# Side-chain requirements for a minibinder against a sensor histidine kinase

## The binding site

A protein surface that mixes nonpolar side chains with hydroxyl groups, lysines and exposed backbone poses a double problem. A binder must cover the nonpolar atoms closely, yet provide partners for any polar groups that it takes out of water. The site considered here is such a surface, formed by helices and loops of a two-component system sensor histidine kinase from Bacteroidota.

Target sequence, possibly a single domain of the protein: MEEKTYPSILIAEDVESNFLYLKAVLSKLNATIYWAKNGIEAVEICENNSIDLVFMDLQMPEMNGYEATEILKKKFPMLPIVAQTAFAMSDDREKALDAGCDDYLAKPIKSKDLLSVVEKFIKL

Starting minibinder, 90 residues: PSEERRIELLRLMKEEFDRKTSKLLKYVAKGKLSISMEQQVLGFVDDELESFGKKYARKGLDSKSIREFAAKNRKEAHAEVRRGFAAQLQ

In silico complex, binder last:
Amino acid sequence: MEEKTYPSILIAEDVESNFLYLKAVLSKLNATIYWAKNGIEAVEICENNSIDLVFMDLQMPEMNGYEATEILKKKFPMLPIVAQTAFAMSDDREKALDAGCDDYLAKPIKSKDLLSVVEKFIKL
Amino acid sequence: PSEERRIELLRLMKEEFDRKTSKLLKYVAKGKLSISMEQQVLGFVDDELESFGKKYARKGLDSKSIREFAAKNRKEAHAEVRRGFAAQLQ
């Protein structure tokens, strides 16, 4: 009898092409990938599934990533949330930390950097 | 490694590299990725080649074979990626 549980990673990203790129990079890992197109979906998925790591685009429509991060950290204080940021302004990192993000990745996200952050929070 | 072992390792590395890159390359070919992502996709190919080079060096594949594998597969995959994004412009 074999019990293999793969980690579950949520990608909160409203642009399909960005999501597909990230999913493809992460497919080299044995992980289940969830997709949230906005903050509301991100919260809903985390409430209904056992999520081990969230990549949160902070600039999503409707419930943006800052709002979603604050909600998730209140409900799931131990859930690692990594911000996806454009670094357009010098205070983007500070805002991500204030919302409760545990780390960040600057766009355009390089595959090595994405995989390195996964290893930081998930033992594979 | 013996010549038989070297040929086997190269075959396995090729199969694994193709498998790990095929999804992203299919997305490019189908126009599913933004043209602005071309450099990220090329970078992914390069990162995979480096990763497999290290993996197969640990399995005993010689460095010359690894460099030749990487050069050939990089050239082919980069051409496929660029062709796929170029087709989106037409």

All structures and outcomes here come from computation, not from measurement. Each round makes one or two substitutions in the best design so far, called the reference, and compares the variant with it.

## The loop and first helix

Round 1 tests L33V+E50D. The binder's Leu33, in a loop, rests against target Ser17 and Leu20, while its Glu50, in the second helix, only grazes target Lys112. The variant's predicted affinity for the target decreases sharply. No reliable bound arrangement emerges, so the new contacts are unknown. The shorter valine may fail to reach the surface that leucine covers, but the two substitutions cannot be judged separately.

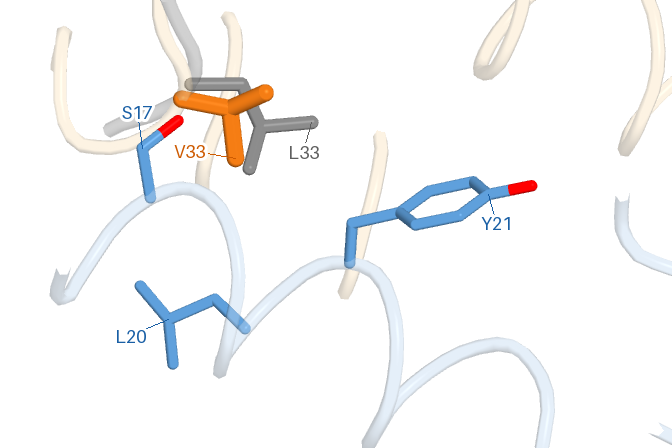
The L33V site with target Ser17, Leu20 and Tyr21; in the close-ups, the old side chain is gray, the new one orange and the target residues blue. Throughout, dashed lines are the polar contacts of just the one model drawn; the discussion ignores those that don't recur across predictions.

Round 2 makes L24M in the binder's first helix, where leucine lies against target Tyr21 and Ala24. Here the substitution greatly raises predicted binding, and the variant becomes the reference. Methionine keeps both contacts and also reaches target Val25. Its longer, unbranched side chain probably follows this nonpolar surface more closely than leucine can.

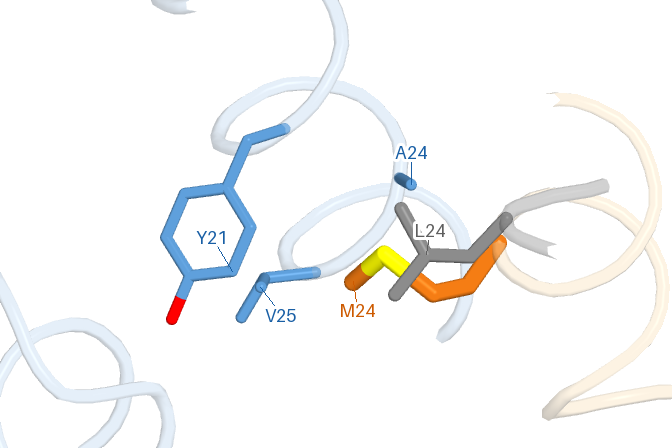
The L24M site with target Tyr21, Ala24 and Val25.

## The surface around target Val25 and Tyr21

Round 3 combines K32F+F44H. The binder's Lys32 leans on target Leu20 from the loop, and its Phe44 covers target Val25 and Ser111 from the second helix. With the pair introduced, modelled affinity falls steeply. Both new residues retain these contacts, and His44 adds a hydrogen bond to target Ser111. That bond may be poor compensation for placing a smaller, more polar ring against a valine, although K32F could also contribute.

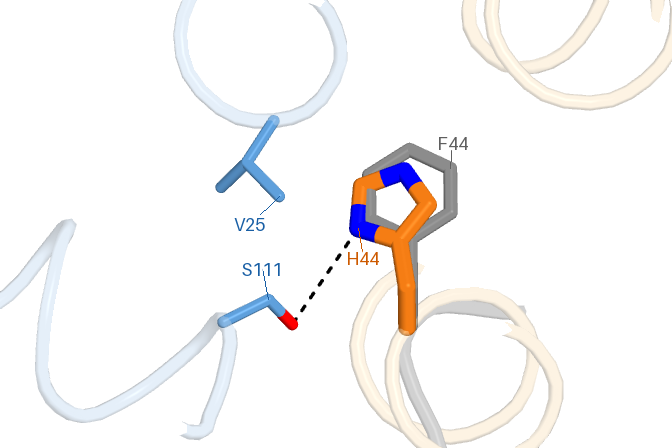
The F44H site with target Val25 and Ser111.

Round 4 tests F44Q+E48F, replacing the same phenylalanine along with binder Glu48, which lies against target Lys28 and forms a salt bridge with it. For this variant, the interface is predicted to bind far worse, and the binder cannot be placed with confidence. Losing an aromatic contact and a charge pair together is a plausible cause.

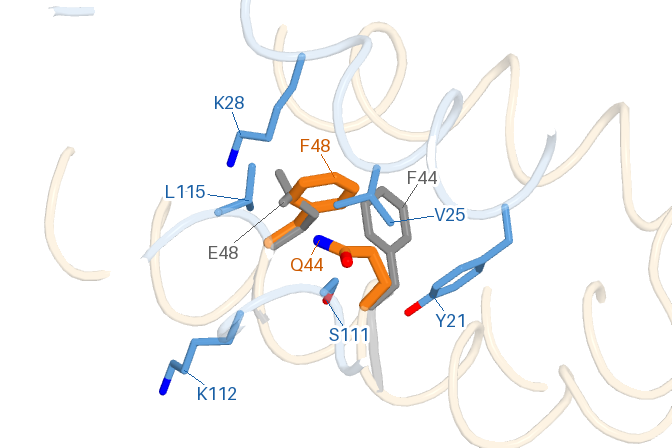
F44Q+E48F laid onto the earlier design's pose, with target Tyr21, Val25, Lys28, Ser111, Lys112 and Leu115.

Round 5 makes F44H+E50A. In the reference, binder Phe44 covers target Val25 and Ser111, and binder Glu50 forms a salt bridge with target Lys112. Computed binding moves far downward. Histidine again keeps the ring's contacts and bonds to the serine, whereas alanine makes no lasting contact with the target. Two poor results sharing F44H cast suspicion on the histidine, but neither isolates it, and the lost salt bridge may matter here.

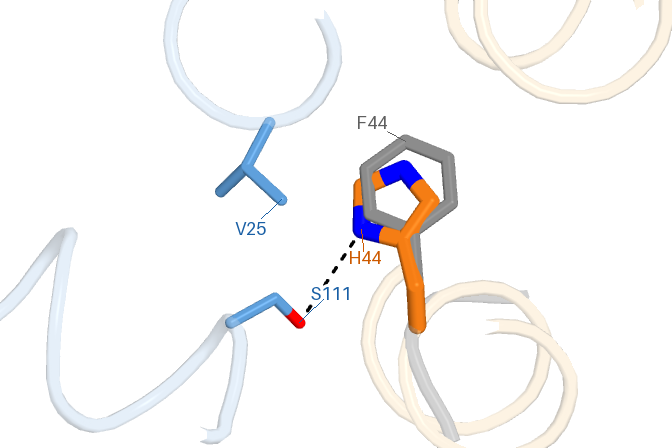
The F44H substitution beside target Val25 and Ser111.

Round 6 introduces M24F, where the binder's methionine spans target Tyr21, Ala24 and Val25. With this substitution, affinity is expected to decrease greatly, and no dependable complex is obtained. Nonpolar character alone seems insufficient at this position. A rigid ring probably cannot settle where the flexible methionine fits.

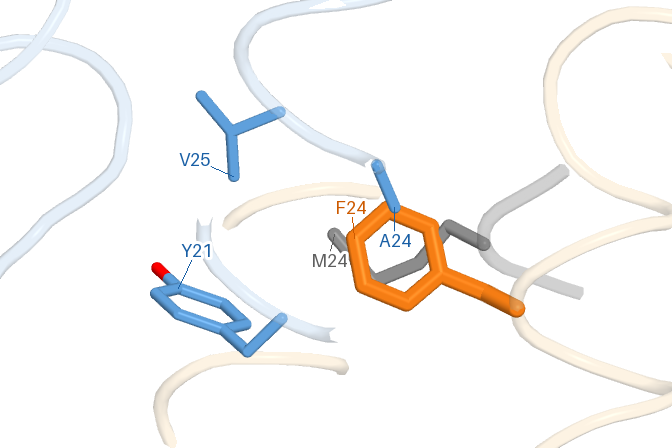
The M24F site with target Tyr21, Ala24 and Val25.

Round 7 makes V41F in the binder's second helix, where valine just brushes target Tyr21. The variant's predicted affinity decreases markedly, and its position on the target is uncertain. A light contact need not imply spare room, and the ring may crowd the tyrosine or the binder's own neighbouring side chains.

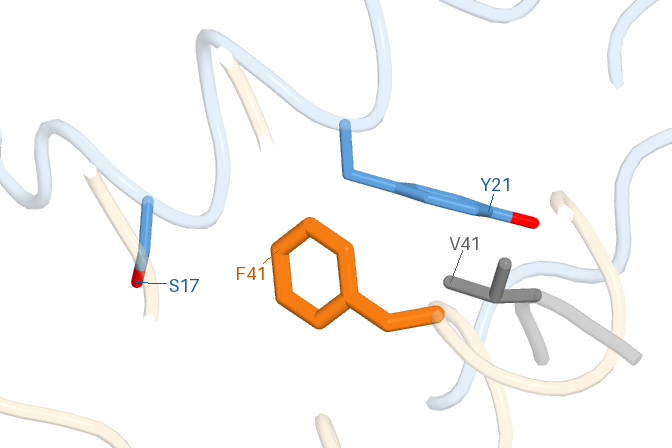
The V41F site with target Ser17 and Tyr21.

## The target loops and neighbouring residues

Round 8 tests K20Q+Q40M. Binder Lys20 lies against target Lys28 and hydrogen-bonds to its backbone. Binder Gln40 touches target Tyr21 and Pro108 and bonds to the backbone of target Ile109. Here the pair strongly lowers predicted binding.

Both hydrogen bonds disappear: Gln20 scarcely reaches the target lysine, and Met40 keeps only the packing contacts. Elsewhere, binder Tyr27 trades target Leu20 for target Lys23, and binder Val28 meets target Tyr21. The binder's Lys23 and Lys32 lose touch with target Ala24 and Leu20, respectively. The missing bonds may let the interface shift, though neither substitution can be blamed alone.

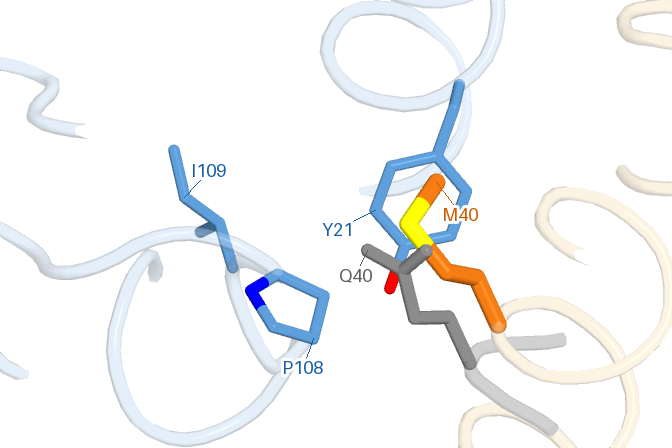
The Q40M site with target Tyr21, Pro108 and Ile109.

Round 9 makes E48Y, replacing the binder glutamate that pairs with target Lys28. With tyrosine introduced, modelled affinity falls greatly, and no trustworthy binding geometry is found. A bulky neutral ring cannot reproduce a salt bridge, so the result suggests a preference for a carboxylate here, consistent with round 4.

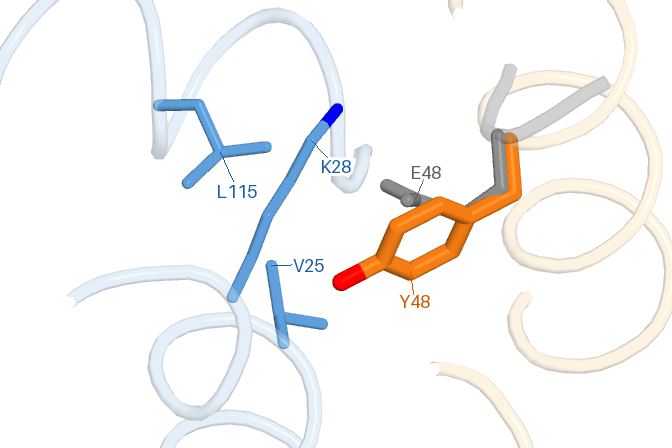
The E48Y site with target Val25, Lys28 and Leu115.

Round 10 introduces F44A at the binder ring that covers target Val25 and Ser111. For this variant, the interface is predicted to bind worse. Alanine makes only glancing contact with target Lys28 and Ser111 and no longer covers Val25, which supports a packing role for phenylalanine. The decline is milder than with histidine or glutamine, but those variants each carry a second substitution.

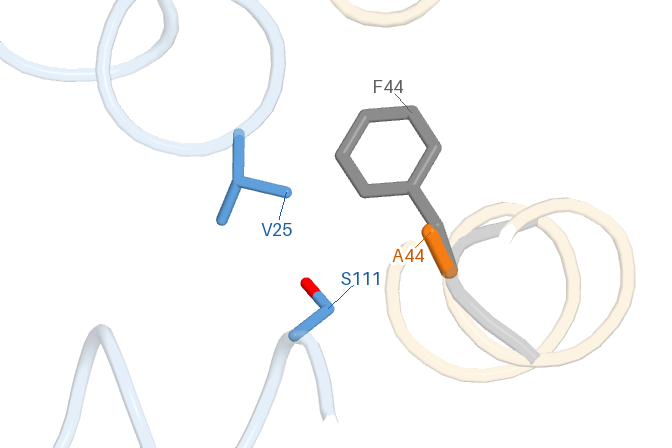
The F44A site with target Val25 and Ser111.

## Along the two binder helices

Round 11 makes Y27W in the binder's first helix, where tyrosine rests on target Leu20 and Ala24. Relative to the reference, computed binding moves sharply downward. Tryptophan retains only the Leu20 contact, and binder Met24 loses its contact with target Val25. The larger ring may therefore disturb the packing one helical turn away.

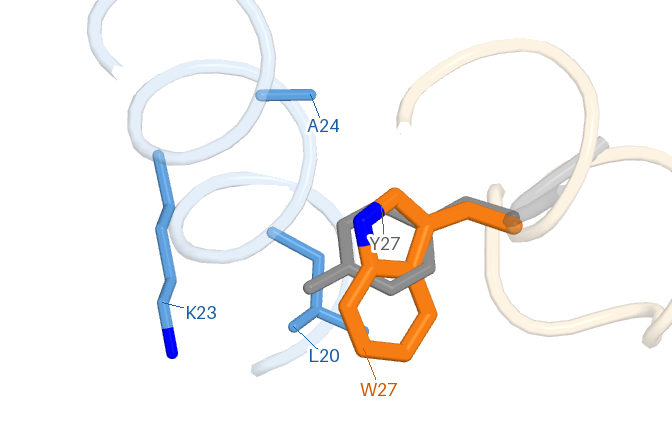
The Y27W site with target Leu20, Lys23 and Ala24.

Round 12 tests S51Y, at a binder serine that lightly touches target Lys28. Affinity is expected to stay about the same, and the substitution is not carried forward. Tyrosine makes an equally marginal contact, probably because this position lies at the rim, where added bulk can face solvent.

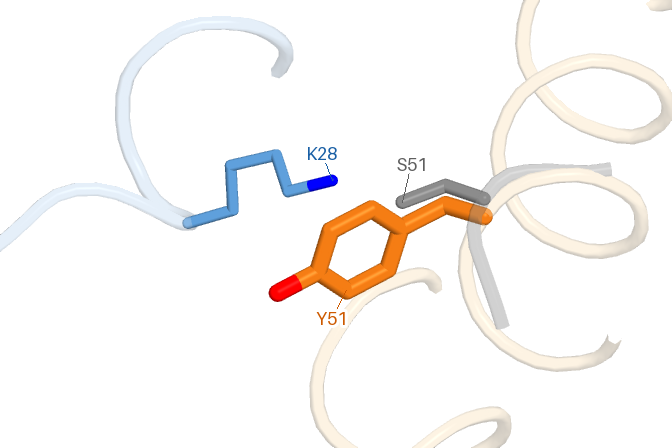
The S51Y site with target Lys28.

Round 13 combines Y27K+M37F. Binder Tyr27 contacts target Leu20 and Ala24, while binder Met37 extends across target Ser17, Asn18 and Tyr21. The variant's predicted affinity decreases greatly, with no pose reliable enough to interpret. A charge beside nonpolar residues could be responsible, as could a rigid ring replacing a flexible chain.

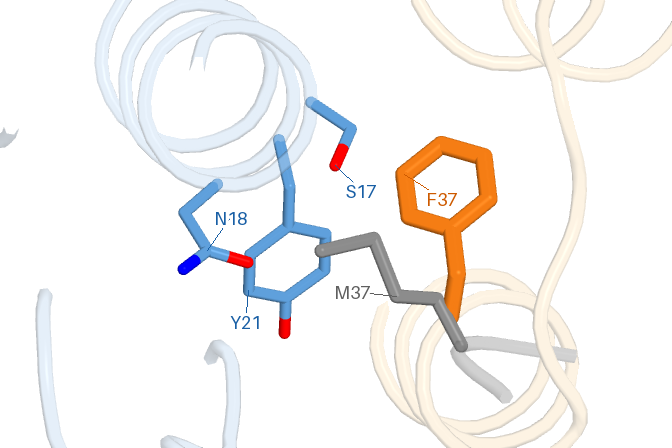
M37F, with the variant laid onto the earlier design's pose, beside target Ser17, Asn18 and Tyr21.

Round 14 makes Q40I, at the binder glutamine that contacts target Tyr21 and Pro108 and bonds to the backbone of target Ile109. Here the substitution lowers predicted binding. Isoleucine preserves the packing, and binder Val41 now settles against target Tyr21, but the hydrogen bond is gone. As with methionine in round 8, nonpolar contact appears not to replace an amide that satisfies the target backbone.

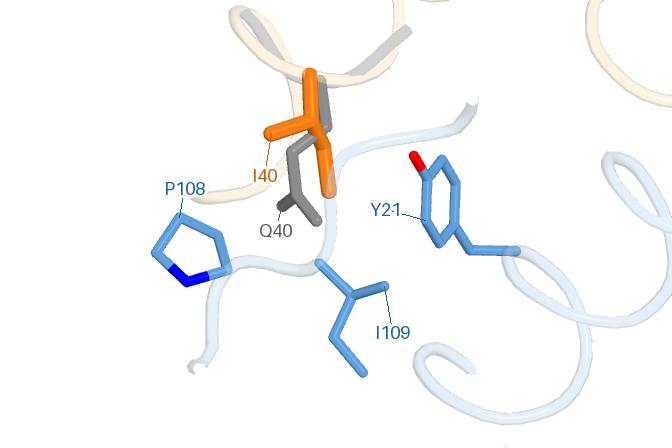
The Q40I site with target Tyr21, Pro108 and Ile109.

Round 15 tests K20R+Q40K. The binder's Lys20 and Gln40 hydrogen-bond to the target backbone at Lys28 and Ile109, respectively. With the pair introduced, modelled affinity falls steeply, and the bound arrangement is unresolved. Lysine lacks glutamine's amide and brings a charge that is costly to bury, which may explain the result, although an effect of the arginine cannot be excluded.

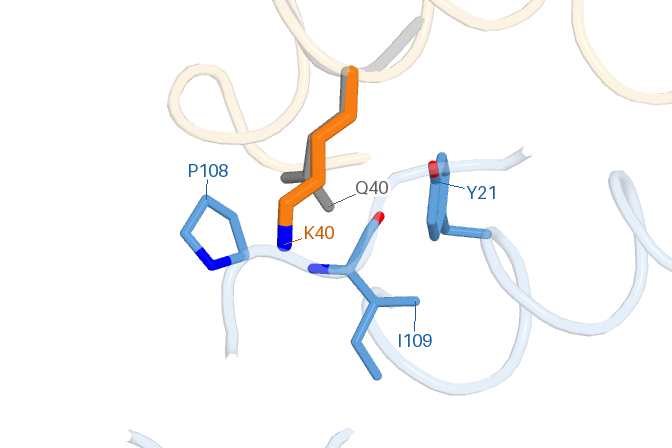
Q40K, with the variant laid onto the earlier design's pose, beside target Tyr21, Pro108 and Ile109.

Round 16 combines K20N+Y27L. Binder Lys20 lies against target Lys28 and bonds to its backbone, and binder Tyr27 covers target Leu20 and Ala24. For this variant, the interface is predicted to bind better, and it becomes the reference.

Asn20 keeps the contact with target Lys28 without the hydrogen bond, and Leu27 touches only target Leu20. The binder's Lys23 and Lys32 also lose their respective contacts with target Ala24 and Leu20. These losses do not explain the improvement. Smaller side chains may seat the helix more comfortably, but neither substitution can be credited alone.

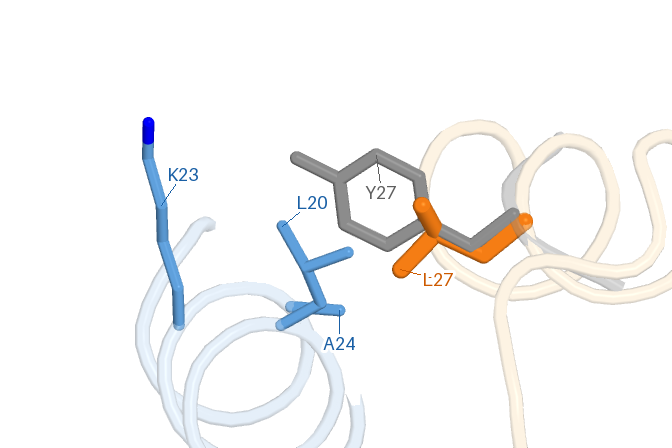
The Y27L site with target Leu20, Lys23 and Ala24.

## The interface as a whole

The best design of the series carries K20N+L24M+Y27L. It is predicted to bind far better than the starting design, and its interface is modelled with confidence.

Its sequence: PSEERRIELLRLMKEEFDRNTSKMLKLVAKGKLSISMEQQVLGFVDDELESFGKKYARKGLDSKSIREFAAKNRKEAHAEVRRGFAAQLQ

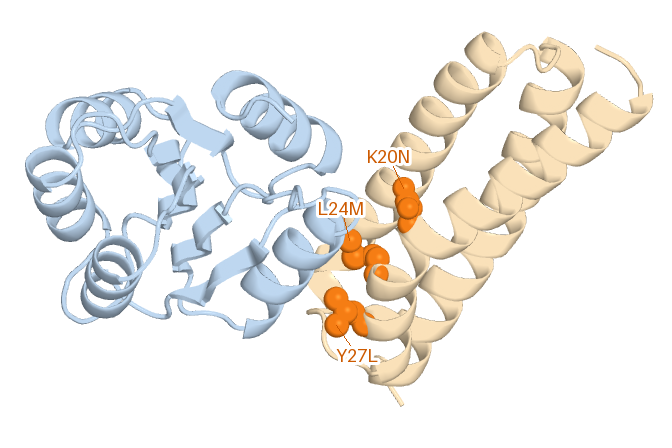
The whole final complex, with the target pale blue, the binder pale orange and the side chains that differ from the start as orange spheres.

The predictions favor closely fitted nonpolar side chains over the target helix that runs through Ser17 to Val25. The clearest case is binder position 24, where methionine spans target Tyr21, Ala24 and Val25 and outranks both leucine and phenylalanine. Binder position 44 favors phenylalanine over target Val25 and Ser111. The binder's Leu27, Leu33 and Met37 complete this cover, and its Asn20 and Lys23 touch target Lys28 and Ser27, respectively, although none of their individual contributions is isolated.

Around this patch, the predictions favor specific polar partners: glutamine at binder position 40 for the backbone of target Ile109, and glutamate at position 48 for target Lys28. Binder Asp47, which is never varied, bonds to target Ser111 and the backbone of Lys112, while binder Glu50 pairs with that lysine's charge.

The predictions argue against larger aromatic rings at binder positions 24, 27 and 41, against shrinking Phe44, and against exchanging Gln40 or Glu48 for more hydrophobic residues. Added bulk at position 51 is tolerated without evident benefit. Overall, they favor side chains that match the local shape and polarity of this target over those that simply offer more surface.